# Editing a nanobody against a bacterial four helix bundle protein

The target is a four helix bundle protein from bacteria: MNKITKFEDLLVWQEAMDLVESTYKIFNSSRDYGFLNQIQRSAVSIPSNIAEGYERQTSKEFVQYLYISKGSCGEYRTQLYISRRLNKIEQENFEFLLNKSQKISAMLVKLIKTRRENFS

The starting nanobody, numbered sequentially along its chain, is: QVQLQESGGGLVQAGGSLRLSCAASGSTALINVTGWYRQAPGKEREFVAGIRSFFRTYYADSVKGRFTISRDNDTVYLQMNSLKPEDTAVYYCAASRSSRALGSDEYDYWGQGTQVTVSS

Here is the predicted structure of the unmutated complex.
């Protein structure tokens, strides 16, 4: 078990970075730049908010940013469903990204719970 | 759906260097982790080095400072310097869709292996 001394040590941050890279690779050939911009922004927001919250002063602030990151997971997942329904993504790639985004959201819930239990 | 091809193995004197390459083809957007493993005759396969999204690298203690893993597009390299006879093994490239595959046998795709022999 690795000690957490910086946000790069957080497994959820690492998973979110993987999601970002996979999103860019999978949508690399898209010419729907409006949609592409939206899903890339949502993906990047996930690890960005985790990192920003970690750098804040308190656990309460960290939790606030973890909720914002979780919201970005929901936005991303919505865009992913849209992409599949409009045939912008192959089924195998969709399932891969969907699974990873859901895992990240679950990890955020667990981290939020742990941090809230330590407020008192 | 992913094929991995190793190259660059061979015979080298102790203190020498070799550079291994692992070229990935197919559904490479699904790969989050690529690693090098090695297996000497009569021994268990062991982790050598891994690379993850955005060039994050990991090394076994036995090779830190001597080996460098890097990636260019879908090709992963292992630069092996200051080679020792105990580095003699078949080196395997492995790739995983899972971020928790580092240091485990749960890789989804494996190459055929390339022999590295370090003479004293």
């Amino acid at each position: 078990m690795n000690k957490i001394t910086k946000f790069e040590d957080l497994l959820v941050w690492q998973e979110a970075m993987d999601l970002v890279e996979s999103t860019y690779k999978i949508f690399n050939s898209s010419r729907d730049y409006g949609f592409l911009n939206q899903i890339q922004r949502s993906a990047v927001s996930i690890p960005s908010n985790i990192a920003e919250g970690y750098e804040r002063q308190t656990s309460k602030e960290f939790v606030q940013y973890l909720y914002i990151s979780k919201g970005s997971c929901g936005e991303y997942r919505t865009q992913l469903y849209i992409s599949r329904r409009l045939n912008k993504i192959e089924q195998e790639n969709f399932e891969f990204l969907l699974n990873k985004s859901q895992k990240i959201s679950a990890m955020l819930v667990k981290l939020i719970k742990t941090r809230r239990e330590n407020f008192s | 759906q992913v094929q991995l091809q190793e190259s660059g193995g061979g015979l080298v004197q102790a203190g020498g260097s070799l550079r291994l390459s692992c070229a990935a083809s197919g559904s490479t957007a699904l790969i989050n982790v690529t690693g090098w493993y090695r297996q000497a005759p009569g021994k268990e396969r062991e982790f050598v080095a891994g690379i993850r999204s955005f060039f994050r690298t990991y090394y076994a203690d036995s090779v830190k400072g001597r080996f460098t893993i890097s990636r260019d597009n879908d090709t992963v390299y292992l630069q092996m310097n200051s080679l020792k006879p105990e580095d003699t093994a078949v080196y395997y490239c492995a790739a995983s869709r899972s971020s928790r595959a580092l240091g485990s046998d749960e890789y989804d795709y494996w190459g055929q292996g390339t022999q590295v022999t370090v003479s004293s």

All structures and binding effects described here come from computer prediction, not laboratory measurement.

## R56F

With R56F in CDR2, computed binding goes down sharply from the starting design, our initial reference. The binder's R56 lies against target W13 and Q14 and forms a salt bridge with D18. Phenylalanine offers a flat surface but no charge, so losing that bridge may contribute. The variant cannot be placed reliably on the target, leaving its contacts unknown.

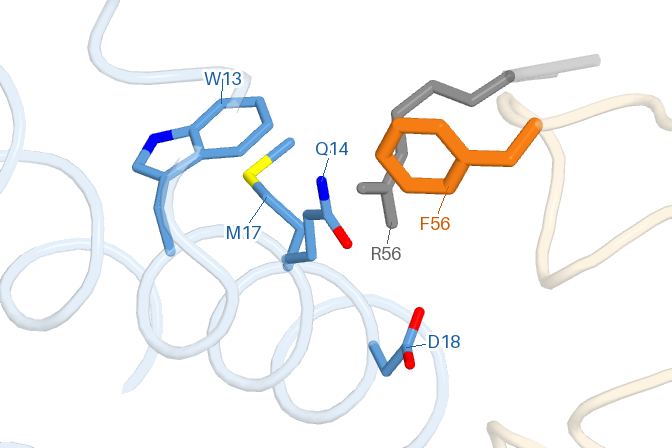
R56F near target W13, Q14 and D18, with the old side chain in gray, the new one in orange and target residues in blue. Throughout, dashed lines are the polar contacts of just the one model drawn; some don't hold up in repeat predictions, and the text doesn't count them.

## R52L/S53L

Putting leucine at both of these CDR2 positions gives a large predicted loss. In the reference, R52 hydrogen-bonds to target Q14 and pairs with the charge of D18, while S53 hydrogen-bonds to D18's side chain and backbone. Leucine side chains can do none of this, which plausibly explains why no dependable binding arrangement emerges.

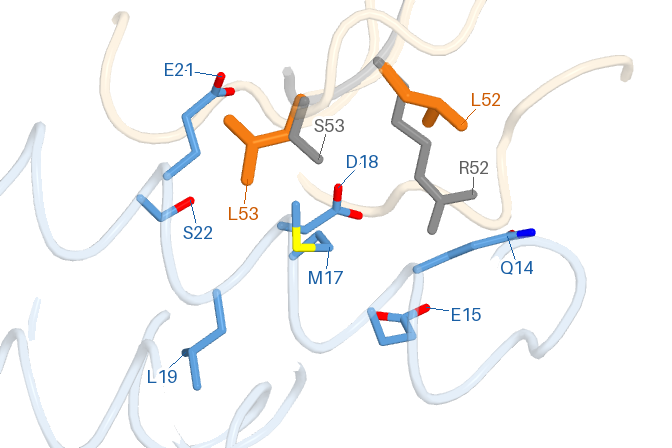
R52L/S53L laid onto the earlier design's pose, near target Q14, D18 and E21.

## L30I/R56Y

The predicted effect of L30I/R56Y is strongly negative. The binder's L30, in CDR1, rests against target E92, N93 and F96, and isoleucine keeps its oily character while branching closer to the backbone. Tyrosine at 56 gives up the charge that pairs with D18. The resulting pose is uncertain, and either edit could be responsible.

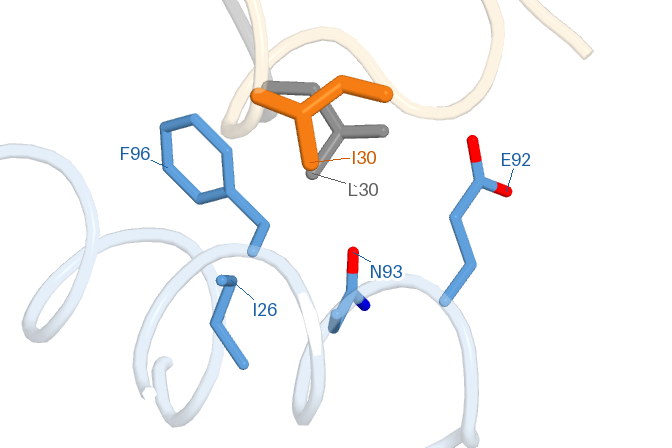
L30I beside target E92, N93 and F96.

## T28Q/N32M

This CDR1 pair makes a much poorer predicted binder, with no trustworthy pose. T28 has no consistent contact with the target, whereas N32 sits against target D18 and hydrogen-bonds to S22 and K100. Replacing its amide with nonpolar methionine is the likelier problem, although the edits are not separated.

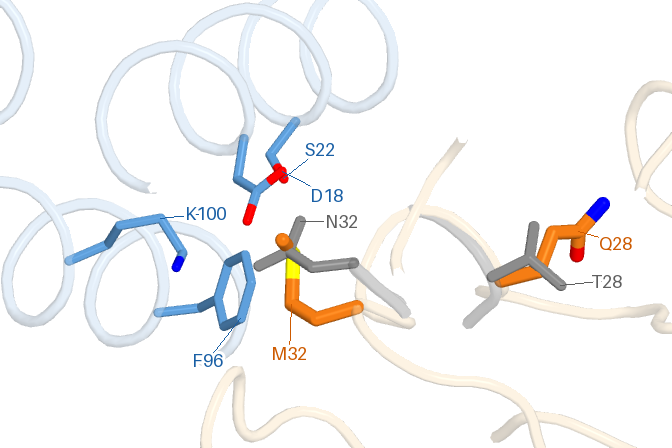
T28Q/N32M with target D18, S22, F96 and K100.

## N32S/S99L

Computed binding falls steeply with N32S/S99L. Serine is polar but may be too short to link target S22 and K100 as asparagine does. In CDR3, leucine removes the hydroxyl through which S99 bonds to target E15. Both explanations are tentative because the model finds no convincing placement.

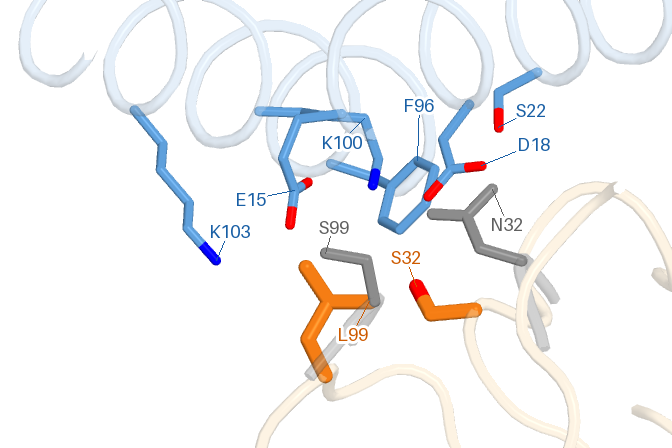
N32S/S99L with target E15, S22 and K100.

## F54W/S99I

The modelled interface deteriorates badly under F54W/S99I. The CDR2 residue F54 nestles against target M17, V20 and E21, and its backbone hydrogen-bonds to E21. Tryptophan may be too bulky for that spot, while isoleucine at 99 puts a nonpolar group near acidic E15. With the pose unresolved, neither can be singled out.

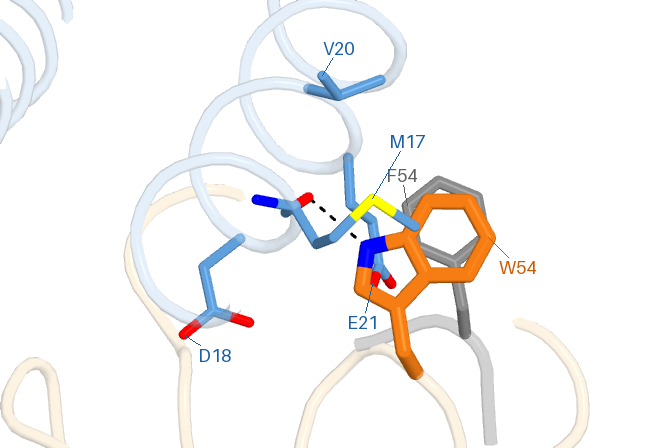
F54W beside target M17, V20 and E21.

## S27N

S27N, in CDR1, brings a predicted gain. Serine only grazes target E92, but asparagine hydrogen-bonds to both E92 and N93. Its longer reach, with an amide that can donate and accept hydrogen bonds, seems well matched to this polar patch. The design becomes the reference, and N27 is carried forward.

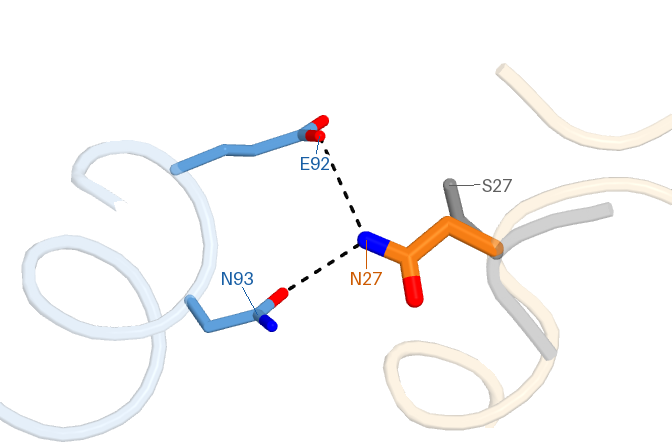
S27N beside target E92 and N93.

## S53N/S99A

S53N/S99A is a poorer predicted binder than the new reference. N53 makes only faint contact with target D18, in place of serine's hydrogen bonds, and A99 merely brushes E15. Nearby, the binder's N32 loses its bond to S22 and R52 its close fit against D18. Polarity alone may not suffice at 53, though the alanine could share the blame.

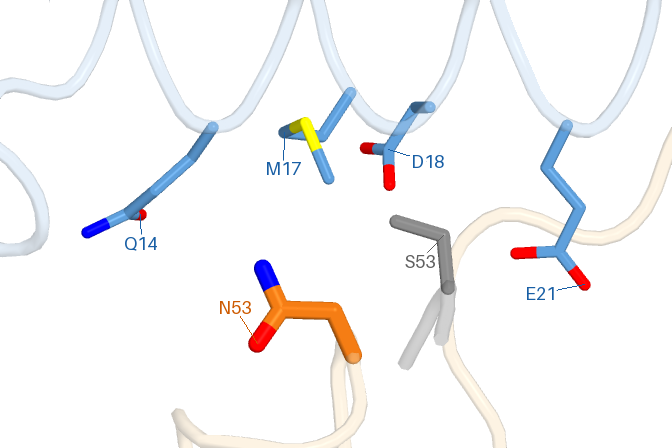
S53N with target Q14, D18 and E21.

## R56Y

On its own, R56Y lowers computed binding. Tyrosine trades the salt bridge with target D18 for contact with Q14 and a hydrogen bond to the backbone of E8. The rest of the interface shifts too: the binder's S53 gains a bond to E21, and S99 bonds to D18 and K100. However, R52 and S53 no longer sit snugly against D18, and N32 lets go of S22. The new bonds apparently fail to compensate.

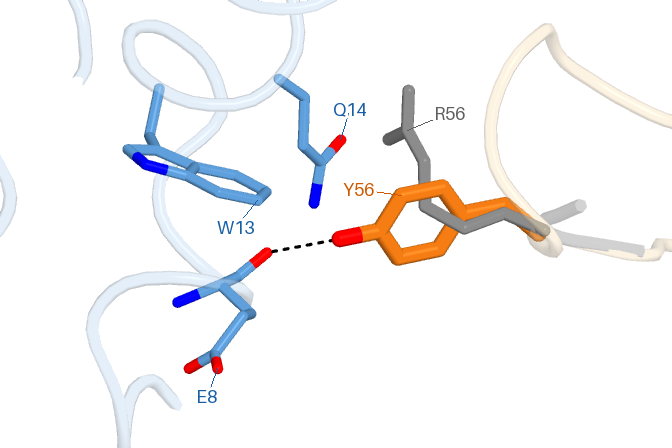
R56Y near target E8, W13 and Q14, with the old binder laid onto the new pose.

## S53M/S99Y

A large predicted loss follows S53M/S99Y, and the pose becomes unreliable. Both edits replace a small serine with a much larger residue, one facing target D18 and the other E15. Crowding and lost hydrogen bonds at either site could account for the result.

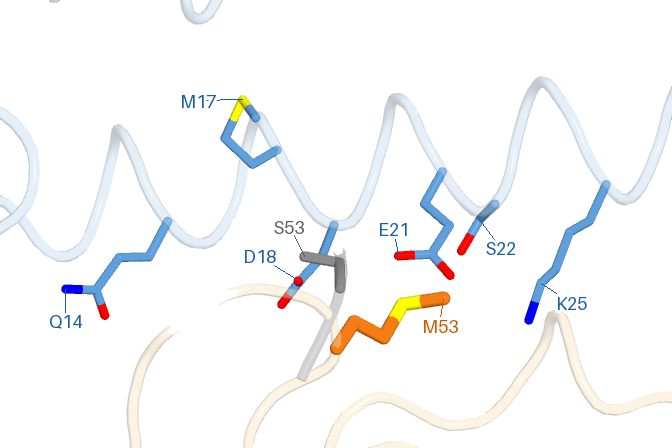
S53M with target D18, E21 and S22.

## L30R

L30R has a strongly negative predicted effect. The reference leucine leans on target F96 and E92. Arginine could in principle pair with E92, but no credible complex forms to show this. A compact hydrophobic side chain probably suits the ring of F96 better than a long, charged one.

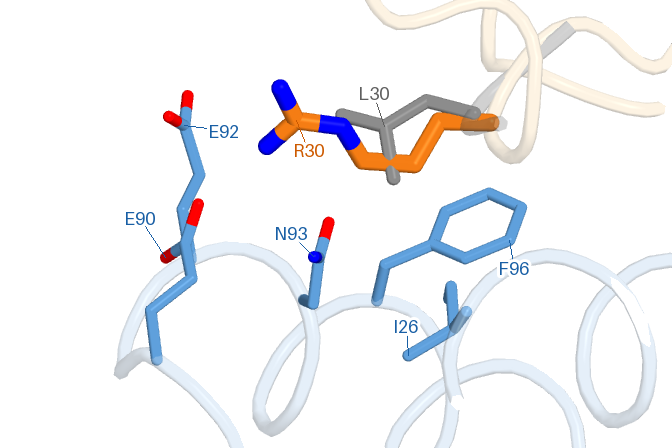
L30R near target E92, N93 and F96.

## Y58E/R100Y

The modelled interface deteriorates with Y58E in CDR2 and R100Y in CDR3. The binder's R100 sits near the like charge of target K103, and tyrosine removes that pairing while settling against L11 and K103. E58 loses tyrosine's slight contact with Q14.

The binder's S99 gains a bond to target K100, but N32 loses its bond to S22, and R52 and S53 loosen against D18 and E21, respectively. These losses may outweigh the new contacts, and it is unclear which edit causes them.

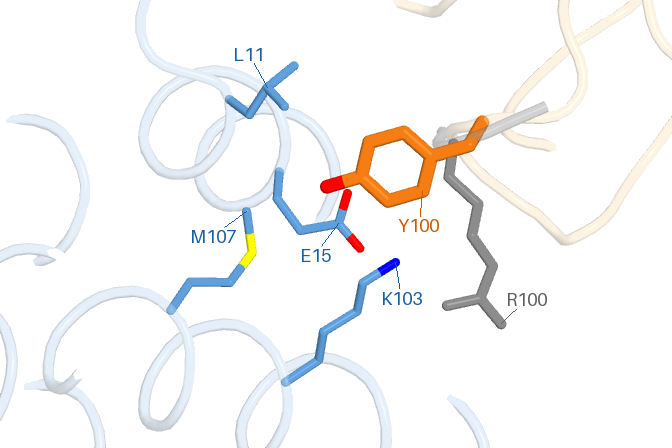
R100Y beside target L11 and K103.

## F55G/S99G

Computed binding goes up substantially with F55G/S99G. The contacts do not explain why: CDR2 position 55 has no lasting contact with the target before or after, and G99 gives up the bond to E15, only skimming E15 and D18. Glycine's small size and backbone freedom might help the loops settle, but neither edit can be credited alone. Both join N27 in the new reference.

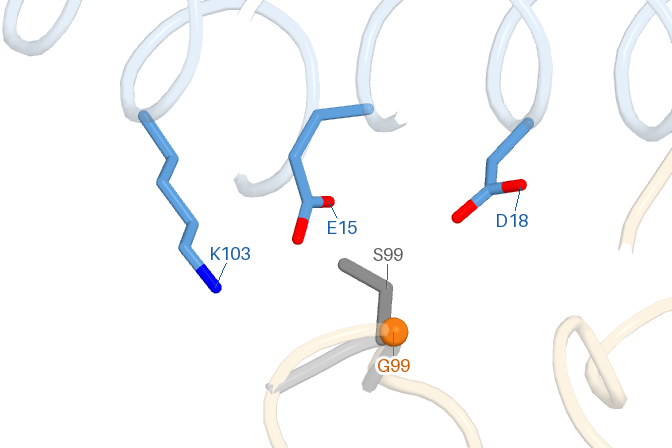
S99G near target E15, D18 and K103.

## R52E/G99Y

R52E/G99Y makes a far poorer predicted binder, with no secure placement. In this reference, R52 forms salt bridges with both E15 and D18 of the target and hydrogen-bonds to Q14. Glutamate would face those acids with a repelling charge. Tyrosine also adds bulk at 99, so the charge reversal may not act alone.

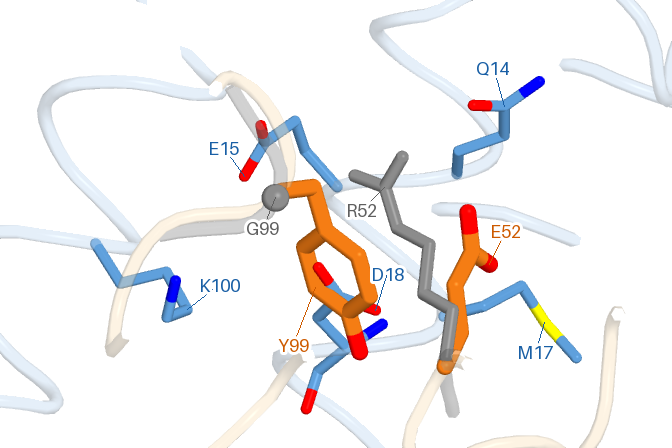
R52E/G99Y laid onto the earlier design's pose, near target Q14, E15 and D18.

## S53L

S53L alone sends computed binding far down and leaves the pose in doubt. Serine fits against target D18 and E21 while bonding to D18's side chain and backbone. Together with the earlier designs carrying leucine, asparagine or methionine here, this suggests that the site needs both small size and a well-placed hydroxyl.

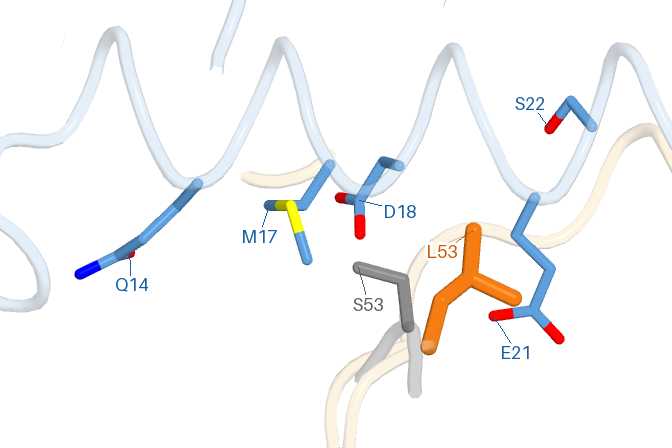
S53L beside target D18, E21 and S22.

## A29N/N32D

For the CDR1 edits A29N/N32D, the predicted loss is large. A29 lightly contacts target S22, K25, I26 and F96, where asparagine may lack room. Aspartate at 32 keeps asparagine's shape but loses its hydrogen-bond donor and brings negative charge next to target D18. No reliable pose is available to distinguish these possibilities.

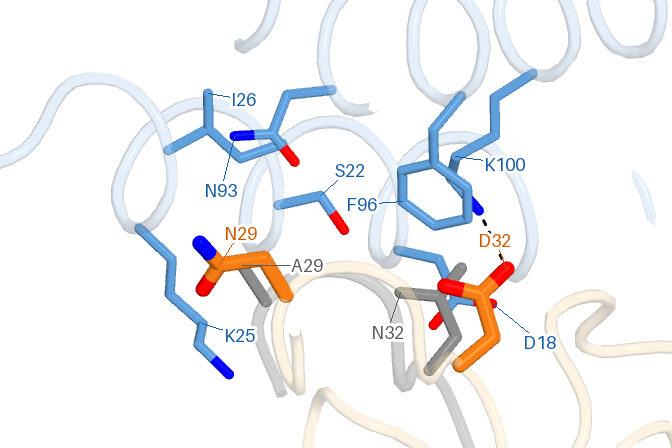
A29N/N32D with target D18, S22, K25, I26 and K100.

## N32Q

Lengthening the amide side chain with N32Q has a strongly negative predicted effect. Glutamine keeps the bonds to target S22 and K100 and lies against F96 instead of D18. The binder's A29 also draws closer to K25 and I26, its backbone bonding to S22.

Yet hydrogen bonds vanish elsewhere: binder N27 to target E92, R52 to Q14, and S53 to the backbone of D18. One extra methylene appears to nudge the binder out of register, so an edit can preserve its own bonds and still cost others theirs.

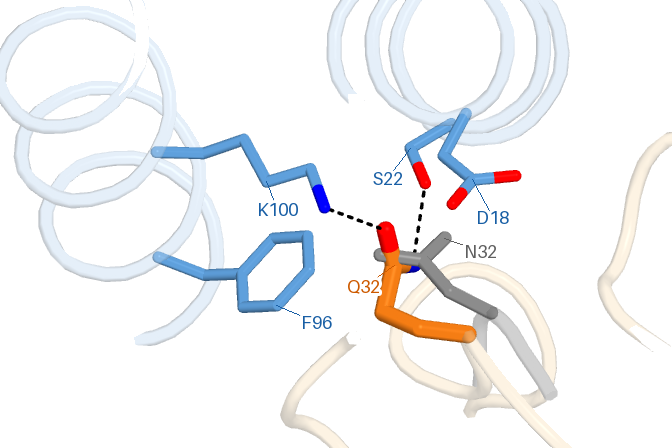
N32Q with target D18, S22, F96 and K100.

## S98D/R100S

The modelled interface improves with the CDR3 pair S98D/R100S. Before the edits, binder S98 only brushes target E15 and K100, and binder R100 just reaches E15. Afterwards, D98 forms a salt bridge with target K103, and S100 hydrogen-bonds to the same lysine.

There are like-charge pairings too, with D98 near target E15 and framework R71 now near K25. Engaging K103 seems to outweigh them, though the edits' separate contributions are unknown. Both are kept.

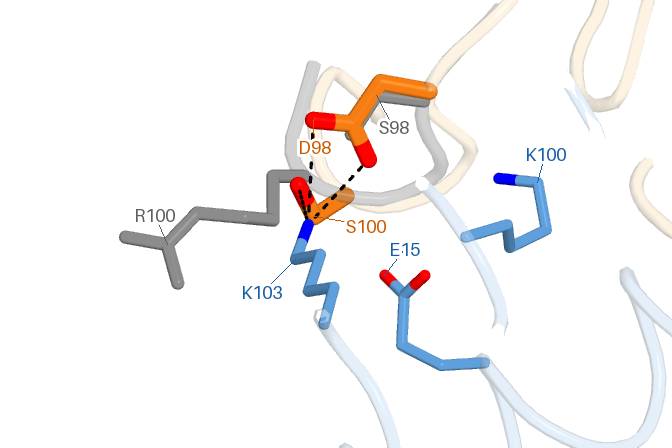
S98D/R100S with target E15, K100 and K103.

## The resulting nanobody

The best design overall combines S27N, F55G, S98D, S99G and R100S. It is a much better predicted binder than the starting design, and its interface is modelled with confidence.

Its sequence is: QVQLQESGGGLVQAGGSLRLSCAASGNTALINVTGWYRQAPGKEREFVAGIRSFGRTYYADSVKGRFTISRDNDTVYLQMNSLKPEDTAVYYCAASRDGSALGSDEYDYWGQGTQVTVSS

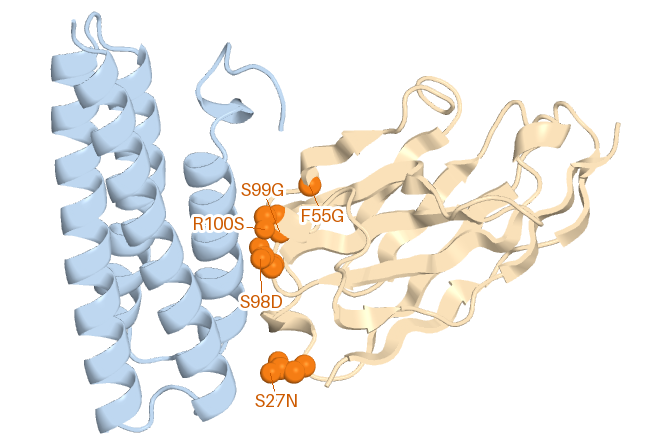
The whole final complex, with the target in pale blue, the binder in pale orange and side chains that differ from the start as orange spheres.

## What this target wants from a binder

The predictions favor a precise polar fit around target D18. That means a positive arginine at binder position 52 to meet E15 and D18, a small serine at 53 to bond with D18, and asparagine at 32 to link S22 and K100. Even the similar glutamine at 32 lowers computed binding sharply. Arginine is also preferred to aromatic residues at 56, although it is not among the final design's main contacts.

Hydrophobic contact comes from binder F54 against target M17 and V20, and from L30 against F96, which the binder's R97 also touches. Framework R71 supplies a salt bridge to E21.

Around this core, the predictions favor asparagine at binder position 27 for target E92 and N93, and aspartate at 98 with serine at 100 for K103. Glycines at 55 and 99 are favored as a pair, for reasons the contacts leave open.

The changes to avoid are larger side chains at 53, replacements for N32 and arginine at 30. Removing the positive charge at 52 or adding bulk at 99 also looks unfavorable, though both are seen only alongside other edits. New contacts deserve caution when they come at the expense of the network around target D18 and S22.